# Fitting a Nanobody to an SCP2-Domain Protein

The target is an SCP2 domain-containing protein from Candidatus Bathyarchaeota. The chosen site poses a mixed chemical problem. Much of it is greasy: leucines L86, L91, L92, L93 and L103, with P88, W98 and V106. Around these lie charged side chains, including K85, R99, K110 and E114, and loop backbone that can form hydrogen bonds. A binder must cover the greasy part without burying charge badly, and must satisfy the polar groups it meets.

Target sequence: MAFQERFESGVARFNKKVRESREILEVLEEYDGRSITLKVTDDTVYVFKIGREGLSLEVSPANPLEDMYLETSSQVLRRMLDEKKLNPTDLLLGKIKWRNISLKEVSIVKRLLEA

Starting nanobody sequence: QVQLVESGGGLVQAGGSLRLSCAASGYTDSIIVMGWYRQAPGKERELVAGIVWFGGDTYYADSVKGRFTISRDNAKNTVYLQMNSLKPEDTAVYYCAARLFEDGSIIYWGQGTQVTVSS

Co-folded model of the target and the binder:
């Protein structure tokens, strides 16, 4: 399955859960107006915008937002999504790069990628 | 800055077991991943096992799957490598390694601990 299709499905599933979870609503209110840019170095750029009602996805935007940022290759990303875990090899060998994301926010990003 | 101290190496007969420990000190709140590498004489250093600090996802090299187990104790900032069914080809200096969130470009190494497996 192409990444765009996986992400569109994940966003849709996440957005259905928003109305059912106080915890998710509180996170969305805290991060309202923020965005997560995922650069897949051998594919394209995906931007997940955070709003009070859920997430929206922009694919290959002309001017990607400069907020929370994650960068990796399609190989690493596919492995992460297919195995639903973060591979220690990818971290130990520096295959995942990030900026403007706090340690507390790592679990939020992990949930979004697993959806 | 983080400092890594290995212990538990030694001489063991083939088929035996050893447990390596790696204690982290310093700015340990930022550790995101720890692992064990090994280097035999004349060979390149290789990643043997790794563990993501949060979530606990693990990795094992094919040569050690089913024999070695990596685990962690978050309260002690310590990672362990349980090595069972040891073989002479497991003989190497074993190095603990870590990366921190704030500077993912730097890998921190321990001093190494010798593991020798006699036939």
């Amino acid at each position: 399955m192409a990444f765009q299709e996986r992400f569109e499905s994940g966003v849709a599933r996440f957005n259905k859960k928003v109305r059912e979870s106080r915890e998710i609503l509180e996170v969305l209110e805290e991060y309202d107006g923020r965005s997560i840019t995922l650069k897949v170095t051998d594919d394209t750029v995906y931007v997940f915008k955070i709003g009070r009602e859920g997430l929206s996805l922009e694919v290959s935007p002309a001017n990607p937002l400069e907020d929370m940022y994650l960068e990796t290759s399609s190989q690493v990303l596919r492995r992460m999504l297919d195995e639903k875990k973060l591979n220690p090899t990818d971290l130990l060998l520096g295959k995942i790069k990030w900026r403007n994301i706090s340690l507390k926010e790592v679990s939020i990003v992990k949930r979004l990628l697993e959806a | 800055q983080v400092q890594l101290v290995e212990s538990g190496g030694g001489l063991v007969q083939a088929g035996g077991s050893l447990r390596l420990s790696c204690a982290a000190s310093g700015y340990t709140d930022s550790i995101i991943v720890m692992g064990w590498y090994r280097q035999a004489p004349g060979k390149e250093r290789e990643l043997v096992a790794g563990i993501v600090w949060f979530g606990g996802d693990t990795y094992y090299a094919d040569s050690v799957k089913g024999r070695f187990t990596i685990s962690r104790d978050n309260a002690k900032n310590t990672v362990y490598l349980q090595m069972n069914s040891l073989k002479p080809e497991d003989t190497a200096v074993y190095y603990c390694a870590a990366r921190l969130f704030e500077d993912g470009s730097i890998i921190y190494w321990g001093q190494g601990t010798q593991v020798t497996v006699s036939s």

Residues are numbered sequentially along each chain, not by an antibody scheme. No experiment informs what follows: structures and binding effects alike are computed.

In the starting model, three binder loops (CDR1, CDR2 and CDR3) carry most of the interface. The binder's I32 and F101 meet target W98, V33 and V52 cover P88 and L91, and R99 hydrogen-bonds through its side chain to the backbone of target L91 and L92. This is the first working design; a substitution joins it only when the new design is predicted to bind more tightly.

## 1. G50E

What happens if G50, in CDR2, becomes glutamate?

Result: G50E is predicted to be harmful, so the working design stays as it is. G50 lies lightly against target P88 and L92. The model cannot place E50 reliably, so its new contacts are unknown. A likely reason is that a larger, charged side chain suits this greasy spot poorly.

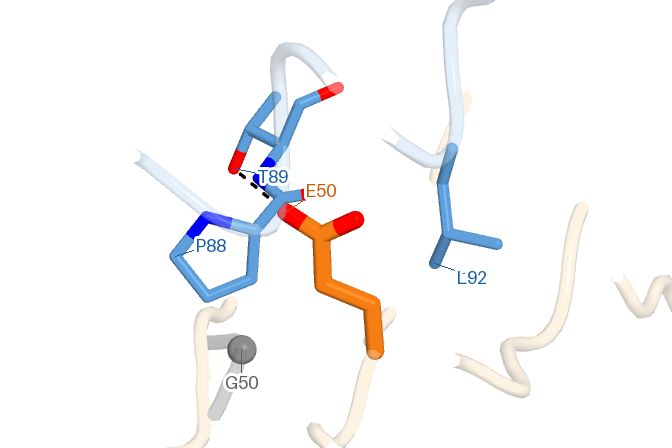
The G50E substitution, with the old side chain in gray, the new one in orange and target residues P88, T89 and L92 in blue. Here and below, any dashes link polar atoms that lie close in one sampled model; a bond that most other predictions lack is treated as absent in the text.

## 2. G50K/D57N/F101Y

What if G50 and D57 in CDR2 and F101 in CDR3 change together, to lysine, asparagine and tyrosine?

Result: This design is predicted to bind far more weakly and is set aside. Before the change, D57 sits against target K85, while F101 covers W98, I101, S102, L103 and V106. None of the new side chains has a dependable position. Losing the negative charge beside K85 may contribute, but the three effects cannot be separated.

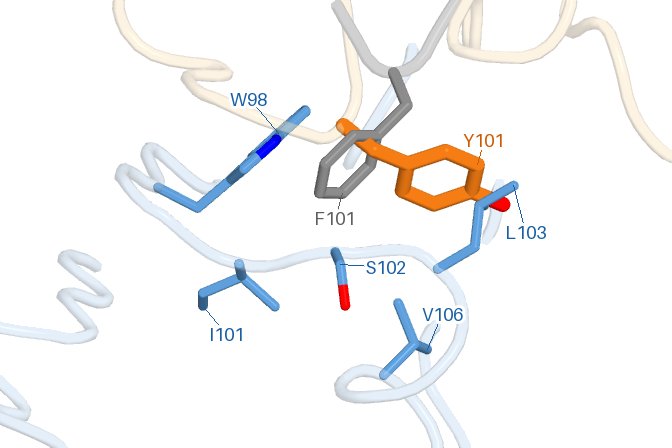
The F101Y substitution near target residues W98, I101, S102, L103 and V106.

## 3. S30L/G50E

Does G50E behave differently when S30, in CDR1, also becomes leucine?

Result: The pair is predicted to be harmful, and neither substitution is kept. S30 has no lasting contact with the target, and G50 only a light one with P88 and L92. The new arrangement is too uncertain to read. Since G50E is also predicted to be harmful alone, the leucine evidently does not rescue it; its own effect stays unknown.

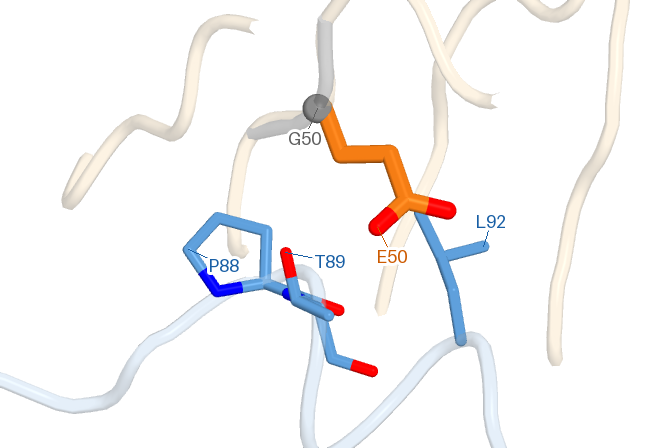
The G50E substitution, laid onto the earlier design's pose, near target residues P88, T89 and L92.

## 4. S30V/V33M/R99V

Can CDR1 take valine at 30 and methionine at 33 while R99, in CDR3, becomes valine?

Result: The combination is predicted to bind more weakly, so the working design is unchanged. V33 covers target P88, L91 and L92, and the binder's R99 hydrogen-bonds to the backbone of L91 and L92. The replacements have no clear modelled contacts. Valine's side chain cannot hydrogen-bond, which may explain part of the loss, though three changes share it.

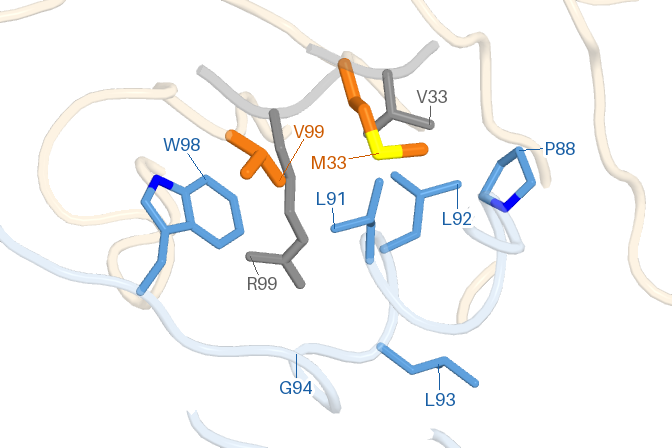
The V33M and R99V substitutions near target residues P88, L91, L92, L93, G94 and W98.

## 5. G55E/T58Y

What do a glutamate at 55 and a tyrosine at 58, both in CDR2, do?

Result: The pair is predicted to be harmless, with no real change either way, and is not carried forward. G55 starts without a steady target contact; E55 forms a salt bridge with K110. Y58 touches P88 as lightly as T58 did, while the neighboring F54 gains L86 and V106. The contacts do not show why these gains bring no benefit.

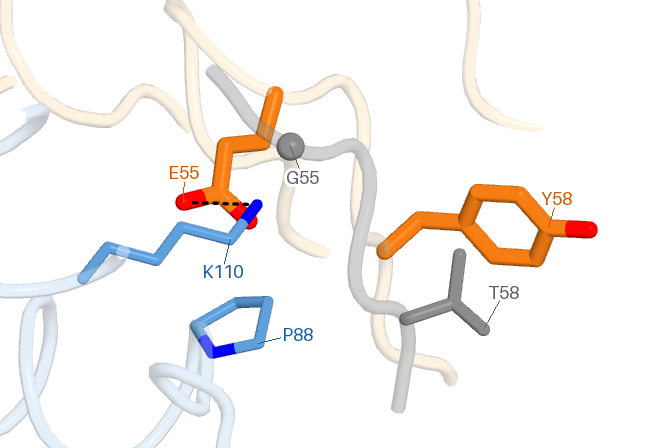
The G55E and T58Y substitutions near target residues P88 and K110.

## 6. G35S/R99A/I107V

What if G35 in CDR1 becomes serine while, in CDR3, R99 becomes alanine and I107 valine?

Result: This design is predicted to be harmful and is dropped. G35 and I107 each graze target L92, whereas the binder's R99 packs on L92 and hydrogen-bonds to the backbone of L91 and L92. The new contacts cannot be read with confidence. Alanine cannot replace arginine's side-chain hydrogen bonds, a plausible but unisolated cause.

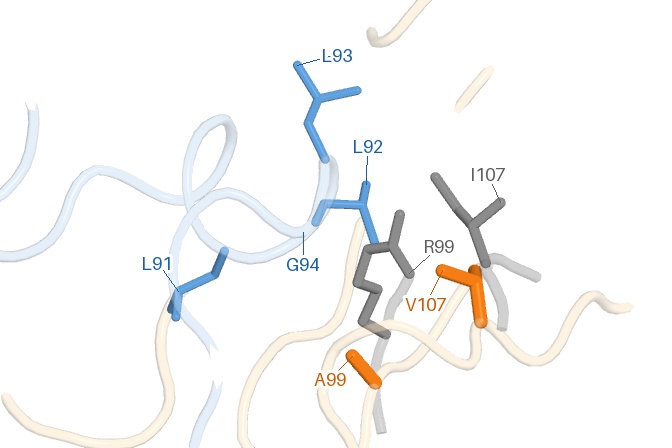
The R99A and I107V substitutions near target residues L91, L92, L93 and G94.

## 7. V33Y

How does the site respond when V33, in CDR1, becomes tyrosine on its own?

Result: V33Y is predicted to bind more weakly, and valine stays. V33 nestles against target P88, L91 and L92, while the model settles on no reliable place for Y33. Tyrosine is much larger and carries a polar hydroxyl, so it may simply fit this compact greasy spot less well.

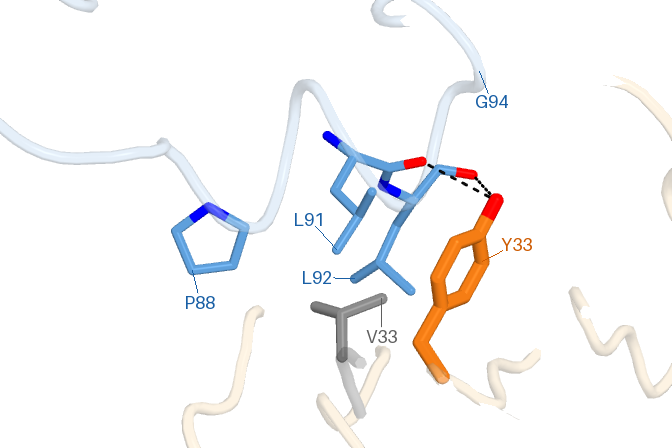
The V33Y substitution near target residues P88, L91, L92 and G94.

## 8. V52L/F101I

What if V52 in CDR2 becomes leucine and F101 in CDR3 becomes isoleucine?

Result: The pair is predicted to bind far more tightly and becomes the new working design. V52 reached P88 and L91; L52 also reaches L86 and K110. I101 gives up V106 but keeps the other contacts of F101, and its backbone hydrogen-bonds to W98. Elsewhere, I32 gains L103 and V106, and D57 forms a salt bridge with K110. Leucine's extra length may help cover the greasy surface, but the two substitutions are not separated.

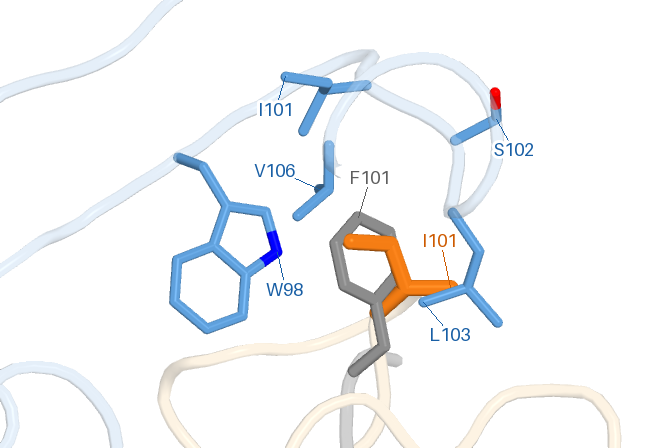
The F101I substitution near target residues W98, I101, S102, L103 and V106.

## 9. D29N/L52R

What happens when D29 in CDR1 becomes asparagine and the new L52 becomes arginine?

Result: This design is predicted to be strongly harmful, so L52 and D29 remain. D29 only brushes target L103, but L52 rests on L86, P88, L91 and K110. Neither replacement has a trustworthy position. Arginine would bring a positive charge toward the like-charged K110, a possible reason for the loss, although D29N changes at the same time.

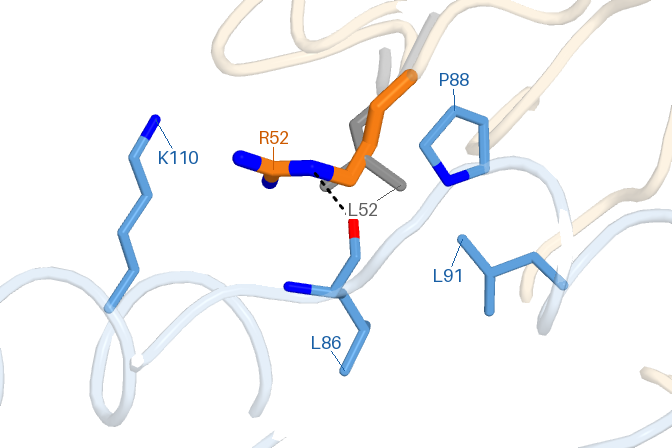
The L52R substitution near target residues L86, P88, L91 and K110.

## 10. I101Y

Can the binder's I101, in CDR3, be exchanged for tyrosine?

Result: I101Y is predicted to bind far more weakly, and isoleucine stays. The backbone hydrogen bond to W98 survives, as does packing on target I101 and S102, but side-chain packing on W98 and L103 disappears. L52 also loses L91 and K110. D57 no longer sits near like-charged E114, yet that relief does not compensate. Tyrosine's bulk and polarity probably suit this greasy surface less well.

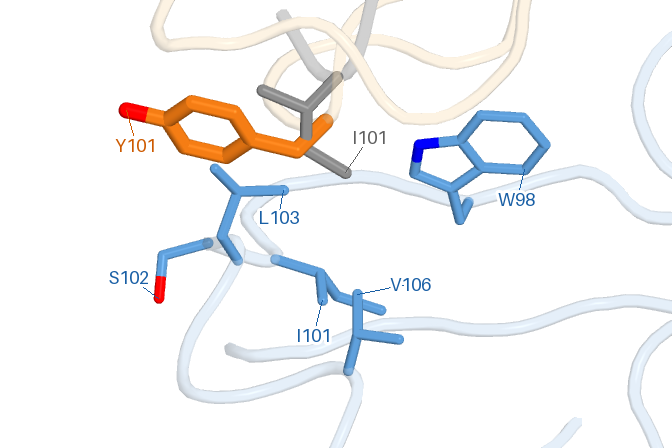
The I101Y substitution near target residues W98, I101, S102, L103 and V106.

## 11. G50Y/D57G/Y59W

What if three CDR2 residues change at once: G50 to tyrosine, D57 to glycine and Y59 to tryptophan?

Result: The trio is predicted to be strongly harmful and is rejected. In the working design, D57 pairs with K110, despite lying close to E114, and Y59 packs on P88 and T89. The altered loop cannot be positioned confidently. Glycine cannot supply the charge that pairs with K110, which may matter, but no single change can be blamed.

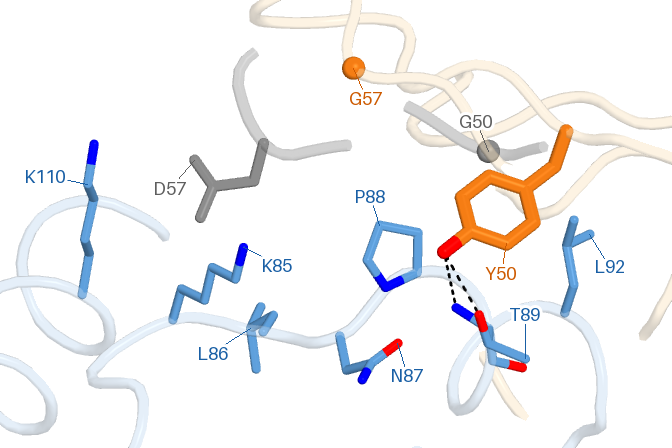
The G50Y and D57G substitutions near target residues K85, L86, N87, P88, T89, L92 and K110.

## 12. I101P

And if the binder's I101 becomes proline instead?

Result: I101P is predicted to be harmless, leaving binding about the same; isoleucine is retained. P101 loses the side-chain packing on W98, I101, S102 and L103. It keeps a backbone hydrogen bond to W98 and adds a backbone-to-backbone one with target I101. S30 and W53 now pack on L103, and the binder's R99 on W98, while I32 leaves L91. The gains may roughly offset the losses.

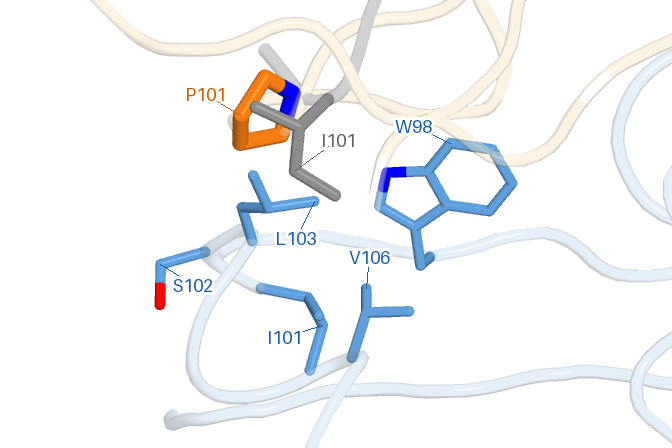
The I101P substitution near target residues W98, I101, S102, L103 and V106.

## 13. I51D

Does an aspartate work at position 51, in CDR2?

Result: I51D is predicted to be harmful, so I51 stays. Both side chains only skim target P88, but other contacts shift: I32 loses V106, L52 loses L91, and the binder's R99 loses its hydrogen bond to the L92 backbone while gaining packing on W98. A negative charge is probably a poor substitute for a greasy side chain here.

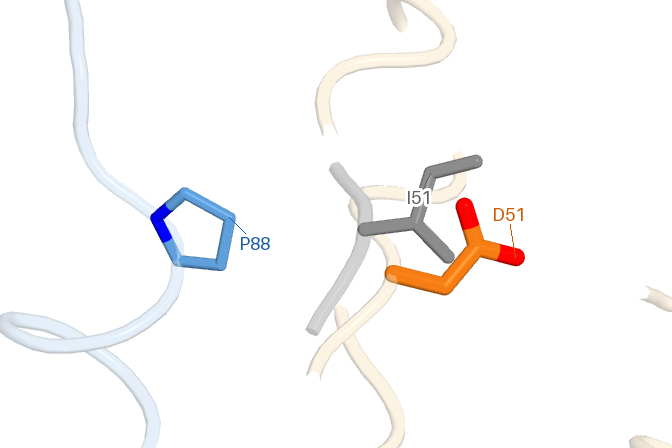
The I51D substitution near target residue P88.

## 14. L52Q

What does glutamine do in place of L52?

Result: L52Q is predicted to bind far more weakly, and leucine is kept. Where L52 packs firmly on L86, P88 and L91, Q52 makes only faint contact, and it loses K110. D57 gives up its salt bridge with K110 and moves away from E114, gaining P88 instead; I32 loses L91. Polar glutamine is likely a weaker partner for this greasy surface.

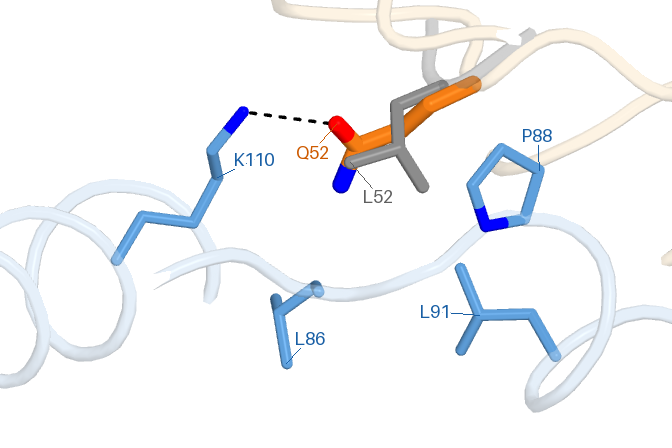
The L52Q substitution near target residues L86, P88, L91 and K110.

## 15. G50K/L52F/G55L

Can CDR2 accept lysine at 50, phenylalanine at 52 and leucine at 55 together?

Result: The design is predicted to be strongly harmful, and all three changes are discarded. G50 and G55 had only slight contacts, with P88 and L92 and with K110; L52 had the substantial ones, with L86, P88, L91 and K110. The replacements' contacts are unresolved. Each new side chain is larger, so crowding is possible, but the contributions remain mixed.

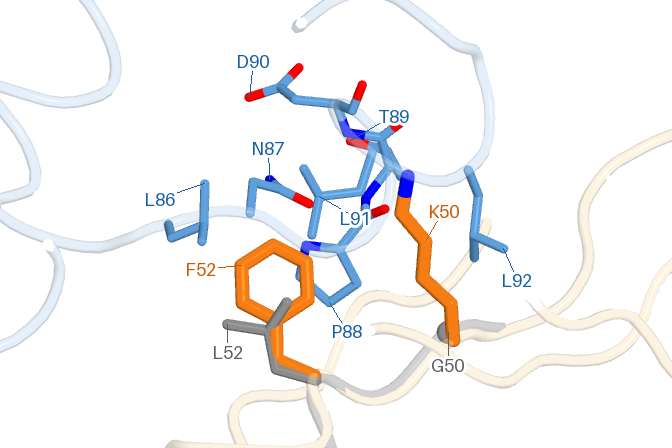
The L52F and G50K substitutions, laid onto the earlier design's pose, near target residues L86, N87, P88, T89, D90, L91 and L92.

## 16. I32L

Does it matter whether CDR1 residue 32 is isoleucine or leucine?

Result: I32L is predicted to bind more tightly and joins V52L and F101I in the working design. L32 packs on the same target residues as I32 did: L91, W98, L103 and V106. The one recorded difference is a loss, as L52 no longer packs on L91. These contacts do not explain the improvement; a better fit of leucine's different shape is only a possibility.

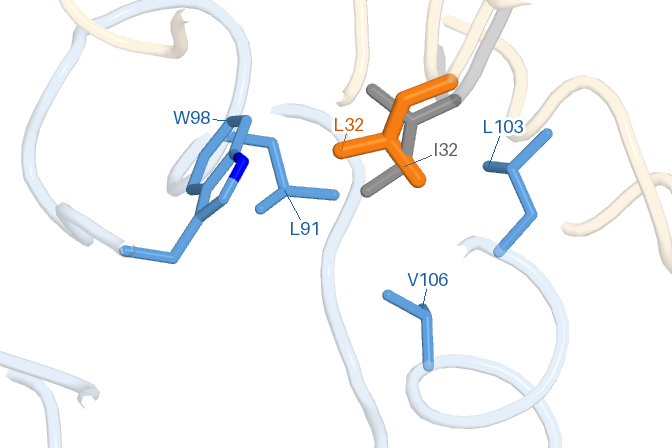
The I32L substitution near target residues L91, W98, L103 and V106.

## 17. G35A/F54L

What follows from alanine at 35, in CDR1, and leucine at 54, in CDR2?

Result: The pair is predicted to be harmful and is not adopted. A35 gains packing on L92, and L54 keeps the contact F54 had with L103. However, V33 loses L91, and the binder's R99 loses both its packing on L92 and its hydrogen bond to that residue's backbone. Alanine's added bulk may disturb its neighbors, though F54L could also contribute.

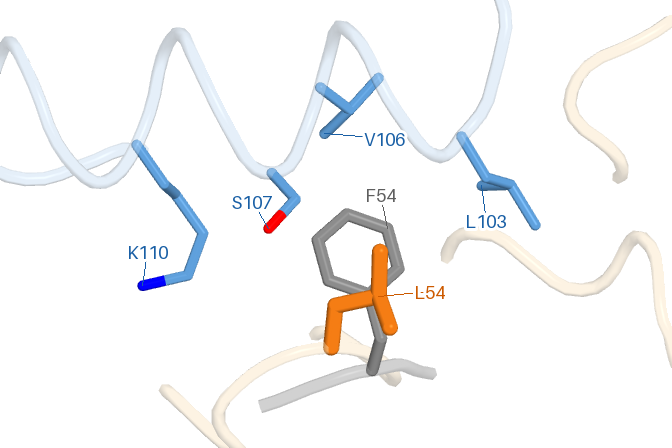
The F54L substitution near target residues L103, V106, S107 and K110.

## 18. F54Y

Is a single added hydroxyl, turning F54 into tyrosine, tolerated?

Result: F54Y is predicted to bind more weakly, so phenylalanine stays. Y54 still packs on L103. The binder's R99 gains W98, and the backbones of L100 and E102 gain hydrogen bonds to W98 and target N100. Against this, L32 loses L103, L52 loses K110 and the binder's I101 loses its packing on W98. The extra polarity may be unwelcome beside greasy residues.

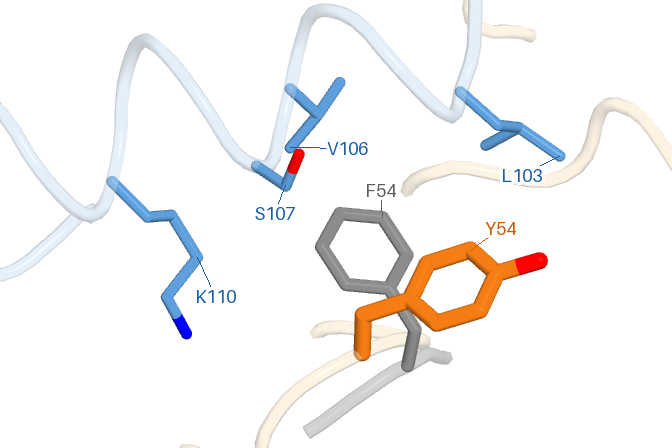
The F54Y substitution near target residues L103, V106, S107 and K110.

## 19. G55S/G104P/S105D

What if G55 in CDR2 becomes serine while CDR3 takes proline at 104 and aspartate at 105?

Result: The trio is predicted to bind more tightly and is carried into the working design. S55 lightly touches K110, P104 packs on W98 where G104 only grazed it, and D105 forms a salt bridge with target R99. F54 shifts from L103 to K110, and the binder's R99 loses its hydrogen bond to the L92 backbone. The new pairing of opposite charges is a reasonable explanation, but the three changes are not isolated.

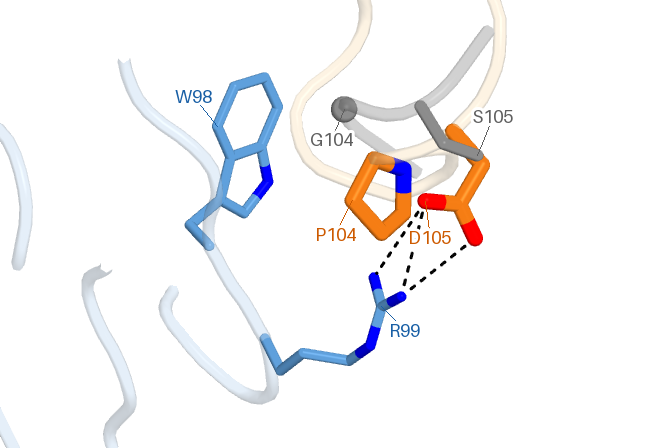
The G104P and S105D substitutions near target residues W98 and R99.

## The final design

The last working design is the best overall, predicted to bind far more tightly than the start. It carries I32L, V52L, G55S, F101I, G104P and S105D.

Final nanobody sequence: QVQLVESGGGLVQAGGSLRLSCAASGYTDSILVMGWYRQAPGKERELVAGILWFSGDTYYADSVKGRFTISRDNAKNTVYLQMNSLKPEDTAVYYCAARLIEDPDIIYWGQGTQVTVSS

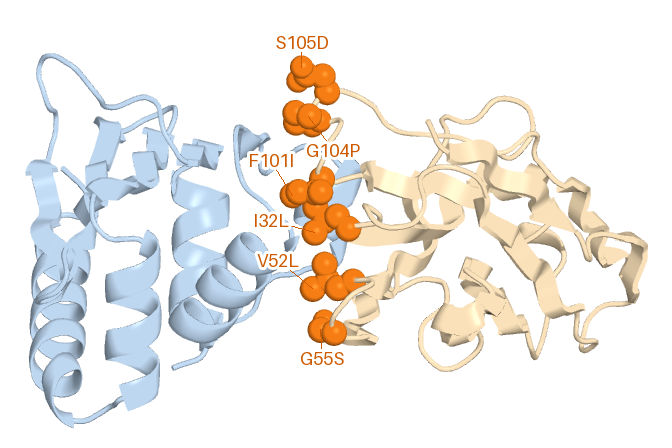
The whole final complex, with the target in pale blue, the binder in pale orange and the side chains that differ from the start as orange spheres.

## What this target wants from a binder

The predictions favor greasy side chains of the right size over the leucine-rich surface. Position 52 is the clearest case: leucine is favored, glutamine alone is strongly disfavored, and arginine and phenylalanine appear only in losing combinations. At 32, leucine is preferred to isoleucine. At 33, valine is preferred to tyrosine. At 54, phenylalanine is preferred to tyrosine. At 101, isoleucine is favored over tyrosine, proline is about equal, and the gain over the original phenylalanine came alongside V52L.

Polar partners matter at the edges. Keeping D57 near K110 and R99 near the backbone of target L91 looks sensible, but their replacements were tested only in groups. D105, facing target R99, and P104, against W98, arrived together with S55, so their separate values are unknown. Y37, whose side chain hydrogen-bonds to the L92 backbone, and L47, packed on T89, L92 and L93, also support the final interface but were never varied.

The predictions advise against glutamate at 50, where lysine and tyrosine also appear only in losing groups, and against aspartate at 51. New contacts alone are not a reliable guide: E55 gained a salt bridge without a predicted benefit, and L32 improved the prediction without gaining a contact.